The target was a bacterial PTS EIIA type-2 domain-containing protein.

Target sequence: MNARLSTLLAPELVTLYLRATTHEAALREAAEPLRTHPDVGGFEPFFEQVIERERLDSTYLGNSVALPHARTAHVKRVVLAVGRSAEGLHFENCEEPVHLLFVLGTPPSSPGDYLRVVSTLCKILASAENRAALLMAASAEAFIAAIAKAEEMLFPAGKN

Starting minibinder sequence: MTREELIEKNIKYLKKLNPKASEEEIRKSLTKILDEGEGKKEFLPQDFAMQELIDYLYKGYGIPKADIYDVLVDVADYLK

Structure prediction before any mutation:
Amino acid sequence: MNARLSTLLAPELVTLYLRATTHEAALREAAEPLRTHPDVGGFEPFFEQVIERERLDSTYLGNSVALPHARTAHVKRVVLAVGRSAEGLHFENCEEPVHLLFVLGTPPSSPGDYLRVVSTLCKILASAENRAALLMAASAEAFIAAIAKAEEMLFPAGKN
Amino acid sequence: MTREELIEKNIKYLKKLNPKASEEEIRKSLTKILDEGEGKKEFLPQDFAMQELIDYLYKGYGIPKADIYDVLVDVADYLK
């Protein structure tokens, strides 16, 4: 996968106002748009694997962001959904509040895809300006645009 | 790029970030990740070899996770 994170998202995959307050409910709410995603062949088994991975250890990346994920045959290509909580989520397995959930599914045939997503996301989140833009985005479209802008700064067209 | 060249490149990179990180431990970890990744059609959750390297470098030497993941991306690209 060479695609930027902003190309994995569409407004229907971004939930800016998570209502759930418990760990599994928040993960399900954030992941729910993937249920009808054309590259998700089995949402419930995919989500079960996301929960199983999260139970082993927190997927917290720092800077109030977690990356719940599963590598699974139940997705055909990399899929990404985002949930945001203005108040922050207090997960049992994480001492820091979580404001952004990036729910990631990757196919077994692409072992490097999740690493690329994690590397890019950590680089975006290293900037306080980028974090503020994501947390303050007023629409899913603005959220995606902030991701795209951050990626332009990381991977400028002339870098090749 | 040979496997050894990949390993040496990333050892050099990581030691620039923190010279106290052990070349021997980094080499051991990268070798384990590469061995476990070659010939597999499906990767299991990477809670052993990759997580061990992440913990060693991040928790042990404060190397930022973003830099560690860049190393792991190099490994994944090699295994492609």
């Amino acid at each position: 996968m060479n695609a930027r994170l902003s190309t994995l998202l569409a407004p229907e995959l971004v939930t800016l106002y998570l209502r759930a307050t418990t760990h599994e409910a928040a993960l399900r709410e954030a992941a729910e748009p993937l249920r009808t995603h054309p590259d998700v062949g089995g949402f419930e088994p995919f989500f079960e694997q996301v929960i199983e991975r999260e139970r082993l250890d927190s997927t917290y990346l720092g800077n109030s962001v977690a990356l719940p994920h599963a590598r699974t045959a139940h997705v055909k290509r990399v899929v990404l959904a985002v949930g945001r909580s203005a108040e922050g989520l207090h997960f049992e397995n994480c001492e820091e509040p979580v404001h952004l959930l990036f729910v990631l599914g990757t196919p077994p045939s692409s072992p490097g895809d999740y690493l690329r997503v994690v590397s890019t996301l950590c680089k975006i989140l290293a900037s306080a300006e980028n974090r503020a833009a994501l947390l303050m985005a007023a629409s899913a479209e603005a959220f995606i645009a902030a991701i795209a802008k951050a990626e332009e700064m990381l991977f400028p067209a002339g870098k090749n | 790029m040979t496997r050894e060249e990949l390993i040496e490149k990333n050892i050099k990179y990581l030691k620039k970030l923190n010279p106290k990180a052990s070349e021997e431990e980094i080499r051991k970890s990268l070798t384990k990740i590469l061995d476990e990744g070659e010939g597999k059609k499906e990767f299991l959750p990477q809670d052993f070899a990759m997580q061990e390297l992440i913990d060693y470098l991040y928790k042990g030497y404060g190397i930022p996770k973003a830099d560690i993941y860049d190393v792991l991306v190099d490994v994944a690209d090699y295994l492609k």

All structures and changes in binding were predicted by computer, and none was measured in the laboratory.

## Variant 1: V73I and K80F

In binder helix 4, Val73 lay against target Leu115 and Arg116, while the binder's terminal Lys80 sat near the like charge of that arginine. Together, V73I and K80F were predicted to be neutral, and the starting sequence remained the working design. Ile73 kept the same partners and Phe80 met target Pro111, so trading a possible repulsion for a nonpolar contact brought no evident gain.

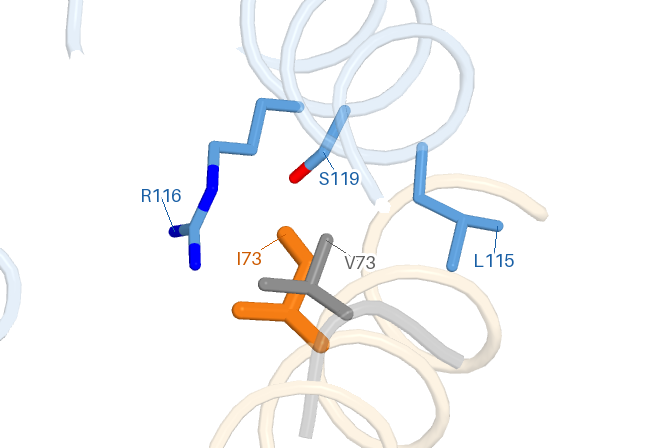
V73I beside target Leu115, Arg116 and Ser119, with the old side chain in gray, the new one in orange and target residues in blue. Throughout, dashed lines are the polar contacts of just the one model drawn; only those that persist from model to model count as bonds in the text.

## Variant 2: L72F and D77E

Both mutations fell in helix 4, where Leu72 touched target Leu115 and Asp77 formed a salt bridge with target Arg116. Computed binding went up, and this became the working design.

The larger side chains kept those partners, but the binder shifted. Its Pro45 and Asp47 reached target Arg53, the latter through a salt bridge, and its Glu36 gained a backbone hydrogen bond with target Arg71. Helix 4 gave up some contacts with target Val118, Ser119 and Cys122. The new placement may explain the gain, which could not be assigned to either mutation.

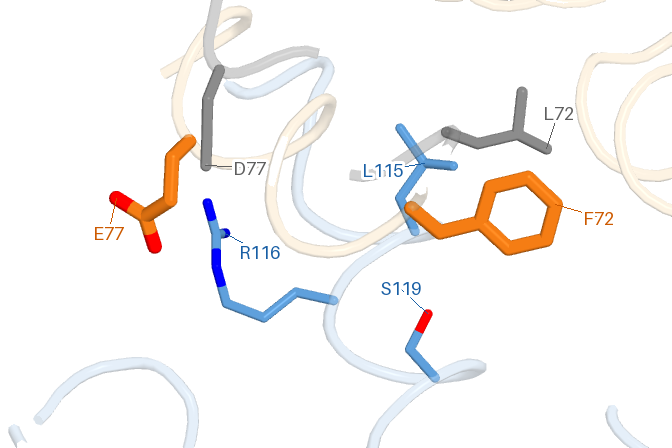
L72F and D77E with target Leu115, Arg116 and Ser119.

## Variant 3: K80L

Binder Lys80 now only grazed target Ser110, Asp113 and Arg116. Replacing it with leucine was predicted to be highly deleterious, and the mutation was dropped. The binder could no longer be placed reliably on the target, an effect that the lysine's faint contacts did not explain.

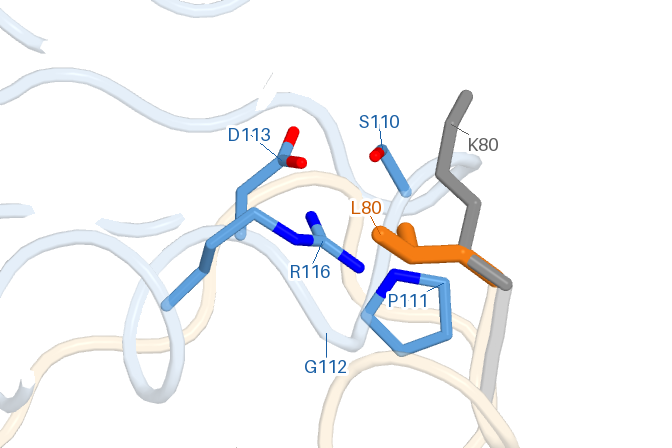
K80L superimposed on the earlier pose, near target Ser110, Asp113 and Arg116.

## Variant 4: V73I

V73I added one carbon to a helix 4 side chain that just reached target Ser119. The variant came out ahead in the prediction and was carried forward. Ile73 rested more fully against Ser119, probably filling a small gap. The same mutation had brought no gain in variant 1, but there it was paired with K80F and preceded the shift in pose.

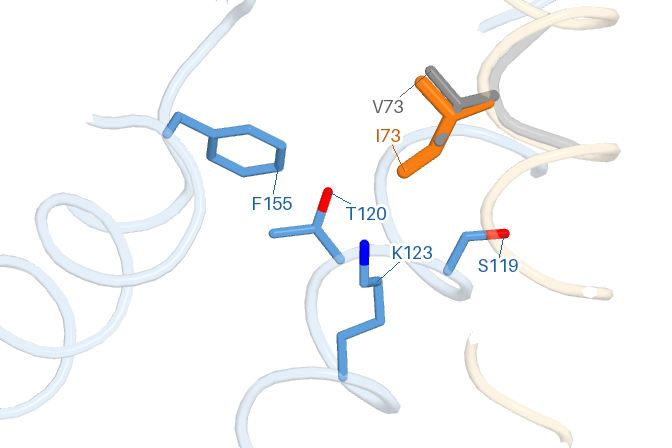
V73I among target Ser119, Thr120, Lys123 and Phe155.

## Variant 5: F72K and K80F

Binder Phe72 lay against target Leu115, and binder Lys80 brushed target Met1 and Arg116. With F72K and K80F, the modelled interaction became much weaker, and neither was kept. No dependable bound arrangement emerged. A charge beside nonpolar Leu115 was a plausible cause, although replacing Lys80 had already been costly by itself.

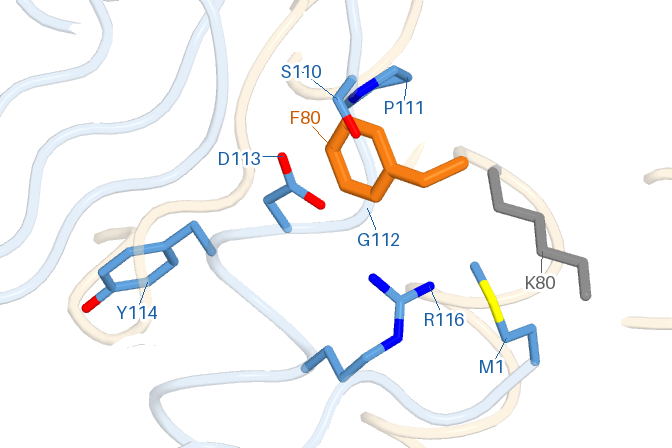
K80F overlaid on the earlier pose, with target Met1, Pro111 and Arg116.

## Variant 6: Y69N and F72I

These mutations removed two aromatic rings from helix 4: Tyr69, which spanned target Ser119, Cys122 and Lys123, and Phe72, which met target Leu115. Computed binding fell sharply, leaving the working design unchanged. The binder's position became uncertain. A short, polar asparagine probably could not cover the same stretch of target helix as tyrosine, though its effect was not isolated.

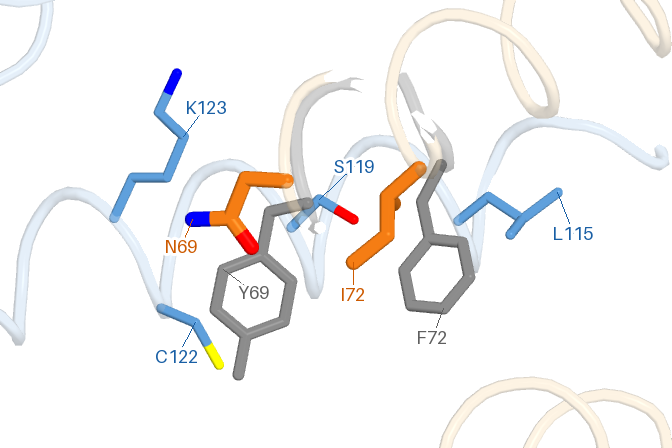
Y69N and F72I mapped onto the earlier pose, beside target Leu115, Ser119, Cys122 and Lys123.

## Variant 7: L6F, M50Q and I68V

Met50, in binder helix 3, sat against target Tyr114, Leu115 and Val118. Leu6 in helix 1 and Ile68 in helix 4 had no consistent target partners. The triple variant came out behind in the prediction and was set aside.

Gln50 retained target Tyr114 and Leu115 but lost Val118. Among other changes, binder Phe48 left target Arg53, and target Lys123 met binder Ile73 in place of Tyr69. A polar amide on a hydrophobic patch was the likeliest cause, although the other mutations could have acted through the fold.

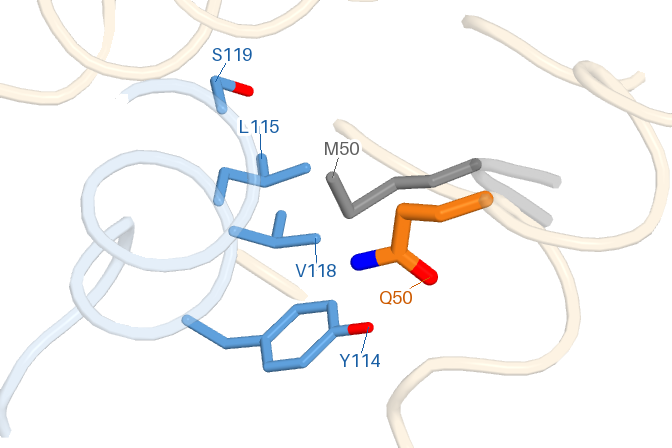
M50Q with target Tyr114, Leu115, Val118 and Ser119.

## Variant 8: S29K, I33T and E77D

In binder helix 2, Ser29 made no lasting target contact and Ile33 touched target Leu115. In helix 4, Glu77 skimmed target Asn2 and Arg116. The three mutations were predicted to be very harmful and were discarded. With no well-defined complex, the cause remained open, but the smaller, more polar Thr33 may have covered Leu115 poorly.

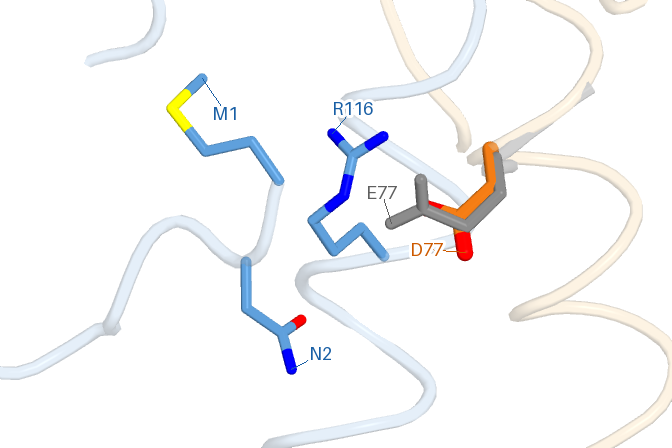
E77D placed on the earlier pose, near target Met1, Asn2 and Arg116.

## Variant 9: F48R, M50I and F72W

Phe48, in binder helix 3, leaned on target Arg53 and Asp57. Binder Met50 covered target Tyr114, Leu115 and Val118, sharing Leu115 with binder Phe72. The variant fell far behind in the prediction and was not retained. It had no reliable pose. Arginine may have been repelled by target Arg53, and branched isoleucine or bulky tryptophan may have fitted badly around Leu115.

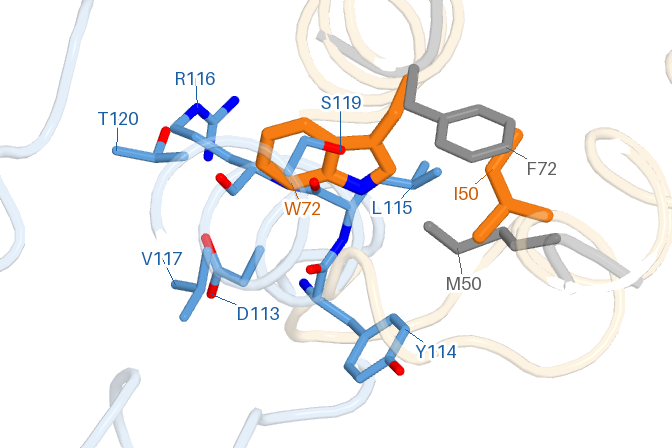
F72W and M50I superimposed on the earlier pose, around target Tyr114, Leu115 and Ser119.

## Variant 10: E36D, D47V and A66L

Glu36 in binder helix 2 made a backbone hydrogen bond with target Arg71. Asp47 in helix 3 paired with target Arg53 and touched Tyr114, while Ala66 in helix 4 scarcely reached target Lys123. The modelled interaction weakened greatly, so the working design stood. No trustworthy contacts could be read from the variant. Valine cannot form the salt bridge to Arg53, which offered one explanation.

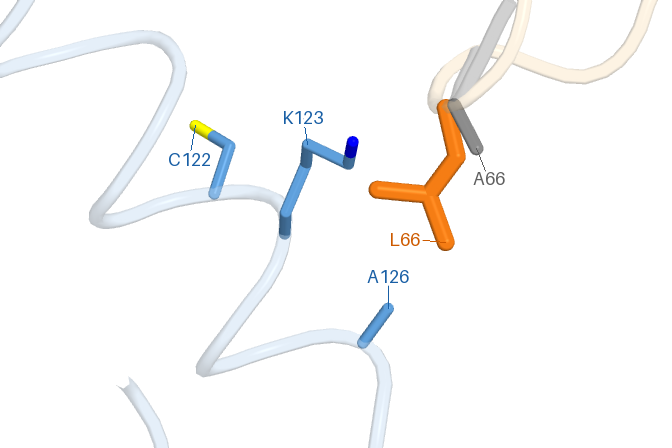
A66L overlaid on the earlier pose, beside target Cys122, Lys123 and Ala126.

## Variant 11: K9E, Y69L and L79M

Lys9 in binder helix 1 had no regular target partner. In helix 4, Tyr69 lay along target Ser119, Cys122 and Lys123, and Leu79 rested on target Pro111 and Gly112. Computed binding dropped steeply, and the variant was rejected. Its placement was unresolved. As in variant 6, losing the broad tyrosine ring may have mattered, but other mutations again accompanied it.

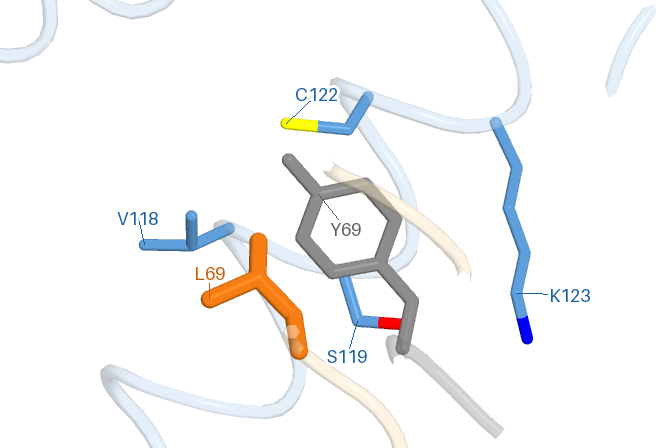
Y69L with target Val118, Ser119, Cys122 and Lys123.

## Variant 12: G37L, F43Y and F72L

Gly37 in binder helix 2 made only glancing contact with target Arg71 and Pro111, and Phe43 in the following loop had no stable partner. Binder Phe72, here returned to leucine, lay on target Leu115. The combination was predicted to be strongly beneficial and became the working design.

Leu37 covered target Leu115 and made a backbone hydrogen bond with Arg71. Tyr43 hydrogen-bonded to target Gln49 and paired backbone to backbone with Arg71. Nearby, binder Lys41 gained another backbone hydrogen bond with that arginine, and binder Glu42 met target Thr72 and Ala73. Binder Leu72 now only brushed Leu115 and Ser119, while binder Ile33 and Gln46 lost Leu115. The gain probably came from seating the loop along the target strand while Leu37 took over hydrophobic packing, although no mutation was tested alone.

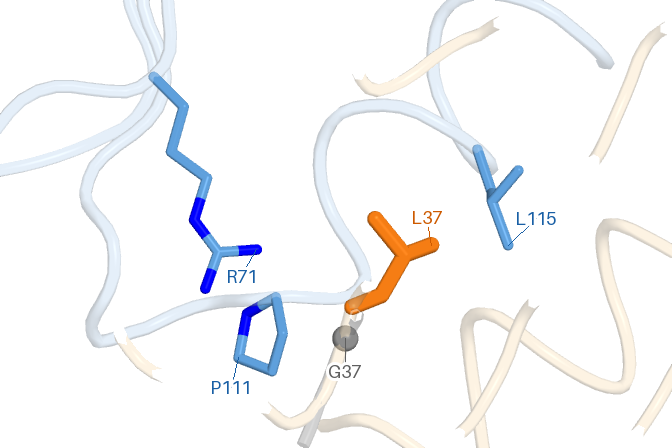
G37L beside target Arg71, Pro111 and Leu115.

## Variant 13: L37N and E77I

Binder Leu37 linked target Arg71 and Leu115, and binder Glu77 formed a salt bridge with target Arg116. L37N with E77I was predicted to be severely deleterious and was not adopted. The binder had no convincing position on the target. Either mismatch could have contributed: a polar asparagine facing leucine, or an uncharged isoleucine facing arginine.

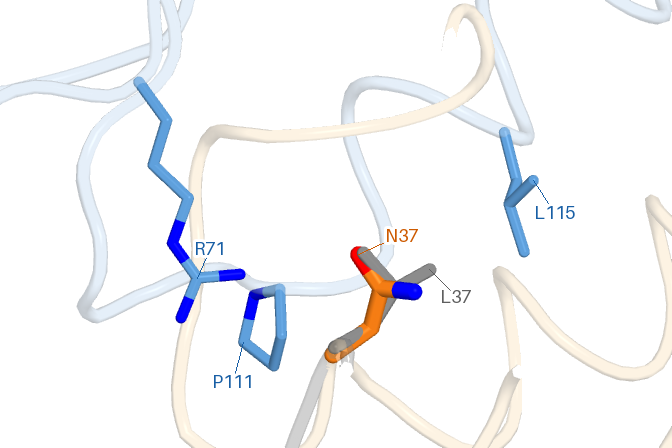
L37N mapped onto the earlier pose, with target Arg71, Pro111 and Leu115.

## Variant 14: M50Q

Binder Met50 still contacted target Tyr114, Leu115 and Val118. M50Q alone sent computed binding far down, so methionine stayed. Gln50 held only Leu115, and binder Lys41 and Glu42 lost their contacts with the target strand. New packing by binder Pro45 and Leu72 evidently did not compensate. Because glutamine is close to methionine in length, the result suggested that this patch required nonpolar character, which may also have helped seat the loop.

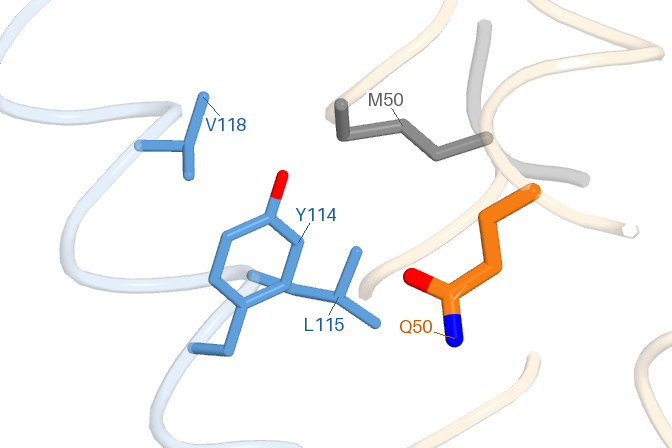
M50Q facing target Tyr114, Leu115 and Val118.

## Variant 15: G39R and L72M

Gly39 in binder helix 2 made a backbone hydrogen bond with target Arg71, while binder Leu72 lightly touched target Leu115 and Ser119. This pair came out far behind in the prediction and was dropped.

Met72 settled against Leu115, and a few contacts appeared elsewhere. However, Arg39 had no steady partner, binder Leu37 and Lys41 lost their bonds to target Arg71, and binder Lys80 approached the like charge of target Arg116. Replacing a flexible glycine with a large cation near Arg71 may have disturbed the backbone pairing.

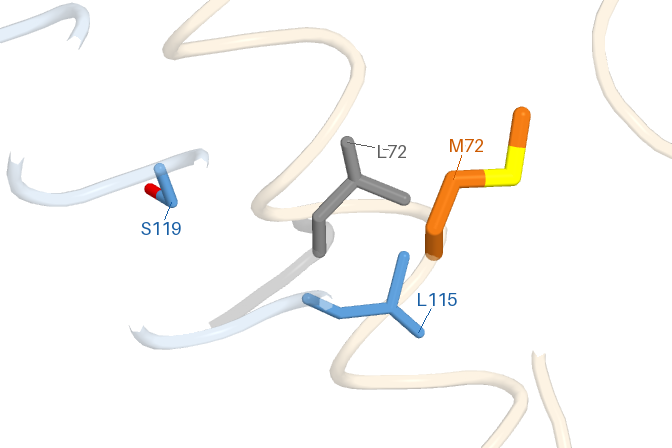
L72M next to target Leu115 and Ser119.

## Variant 16: K41V and M50Q

Lys41 in the binder loop shared a backbone hydrogen bond with target Arg71, and binder Met50 occupied the patch of target Tyr114, Leu115 and Val118. The modelled interaction again became much weaker, and the working design was retained.

Val41 made no persistent contact, and Gln50 kept only Leu115. Binder Leu37 and Glu42 lost their hold on the strand, although binder Glu36 gained a salt bridge with target Arg71. Since M50Q alone had caused a large loss, this variant said little about valine at position 41.

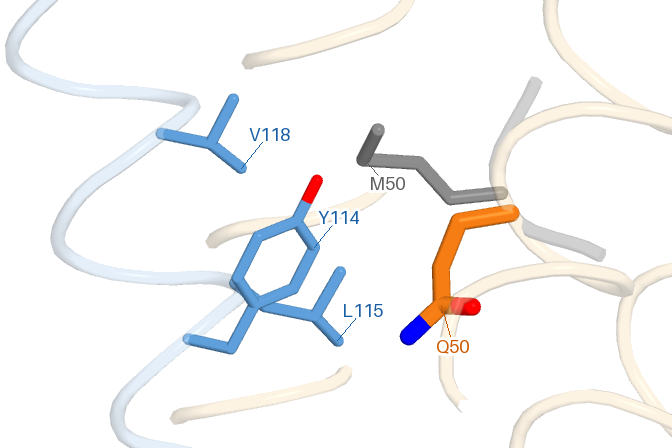
M50Q alongside target Tyr114, Leu115 and Val118.

## Variant 17: I73L and E77D

In helix 4, Ile73 touched target Ser119 and Glu77 paired with target Arg116. The two conservative mutations were predicted to be helpful and were kept. Leu73 reached target Arg116 and Phe155 as well as Ser119, and the shorter Asp77 preserved the salt bridge. Branching farther from the backbone may have let leucine cover more surface, though the two effects were not separated.

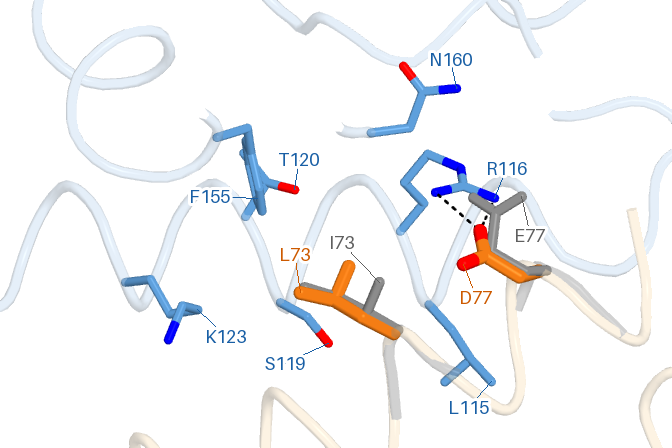
I73L and E77D with target Arg116, Ser119 and Phe155.

## The resulting design and the target's preferences

Variant 17 was the best design overall, with predicted binding far above that of the start. Positions 72 and 77 had reverted, leaving G37L, F43Y and V73L as the net mutations.

Final sequence: MTREELIEKNIKYLKKLNPKASEEEIRKSLTKILDELEGKKEYLPQDFAMQELIDYLYKGYGIPKADIYDVLLDVADYLK

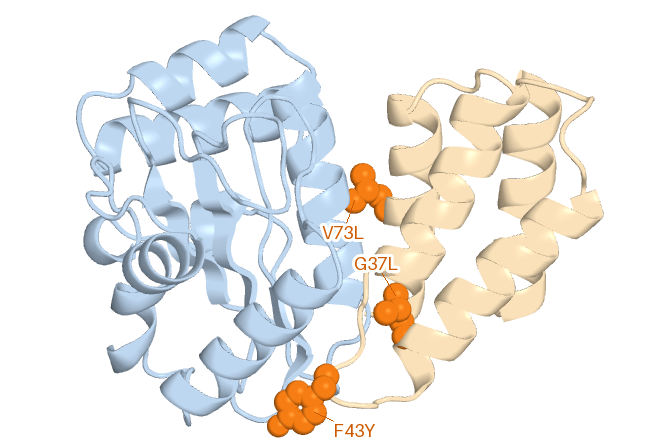
The final complex, with the target in pale blue, the binder in pale orange and side chains that differ from the start as orange spheres.

The predictions favored nonpolar cover for target Tyr114, Leu115 and Val118. Methionine at binder position 50 had the most direct support, with Leu37, Val75 and Ala76 also surrounding Leu115. Along binder helix 4, they favored an aromatic Tyr69 over target Ser119, Cys122 and Lys123, an aliphatic residue larger than valine at 73, and Leu79 against target Pro111 and Gly112. Leucine and phenylalanine both served at binder position 72, depending on context.

They also favored a close backbone fit between binder residues 37 to 43 and the target strand around Arg71, with glycine at 39 and tyrosine at 43. Acidic side chains at binder positions 47, 70 and 77 matched target Arg53, Lys123 and Arg116, respectively, and binder Phe48 added a ring against Arg53.

The clearest changes to avoid were polar glutamine at binder position 50 and, for reasons the contacts did not reveal, leucine at 80. With less certainty, because the mutations came in groups, the predictions also disfavored polar residues facing target Leu115, loss of the ring at binder position 69, nonpolar replacements for the acids at 47 and 77, and a bulky positive residue at 39.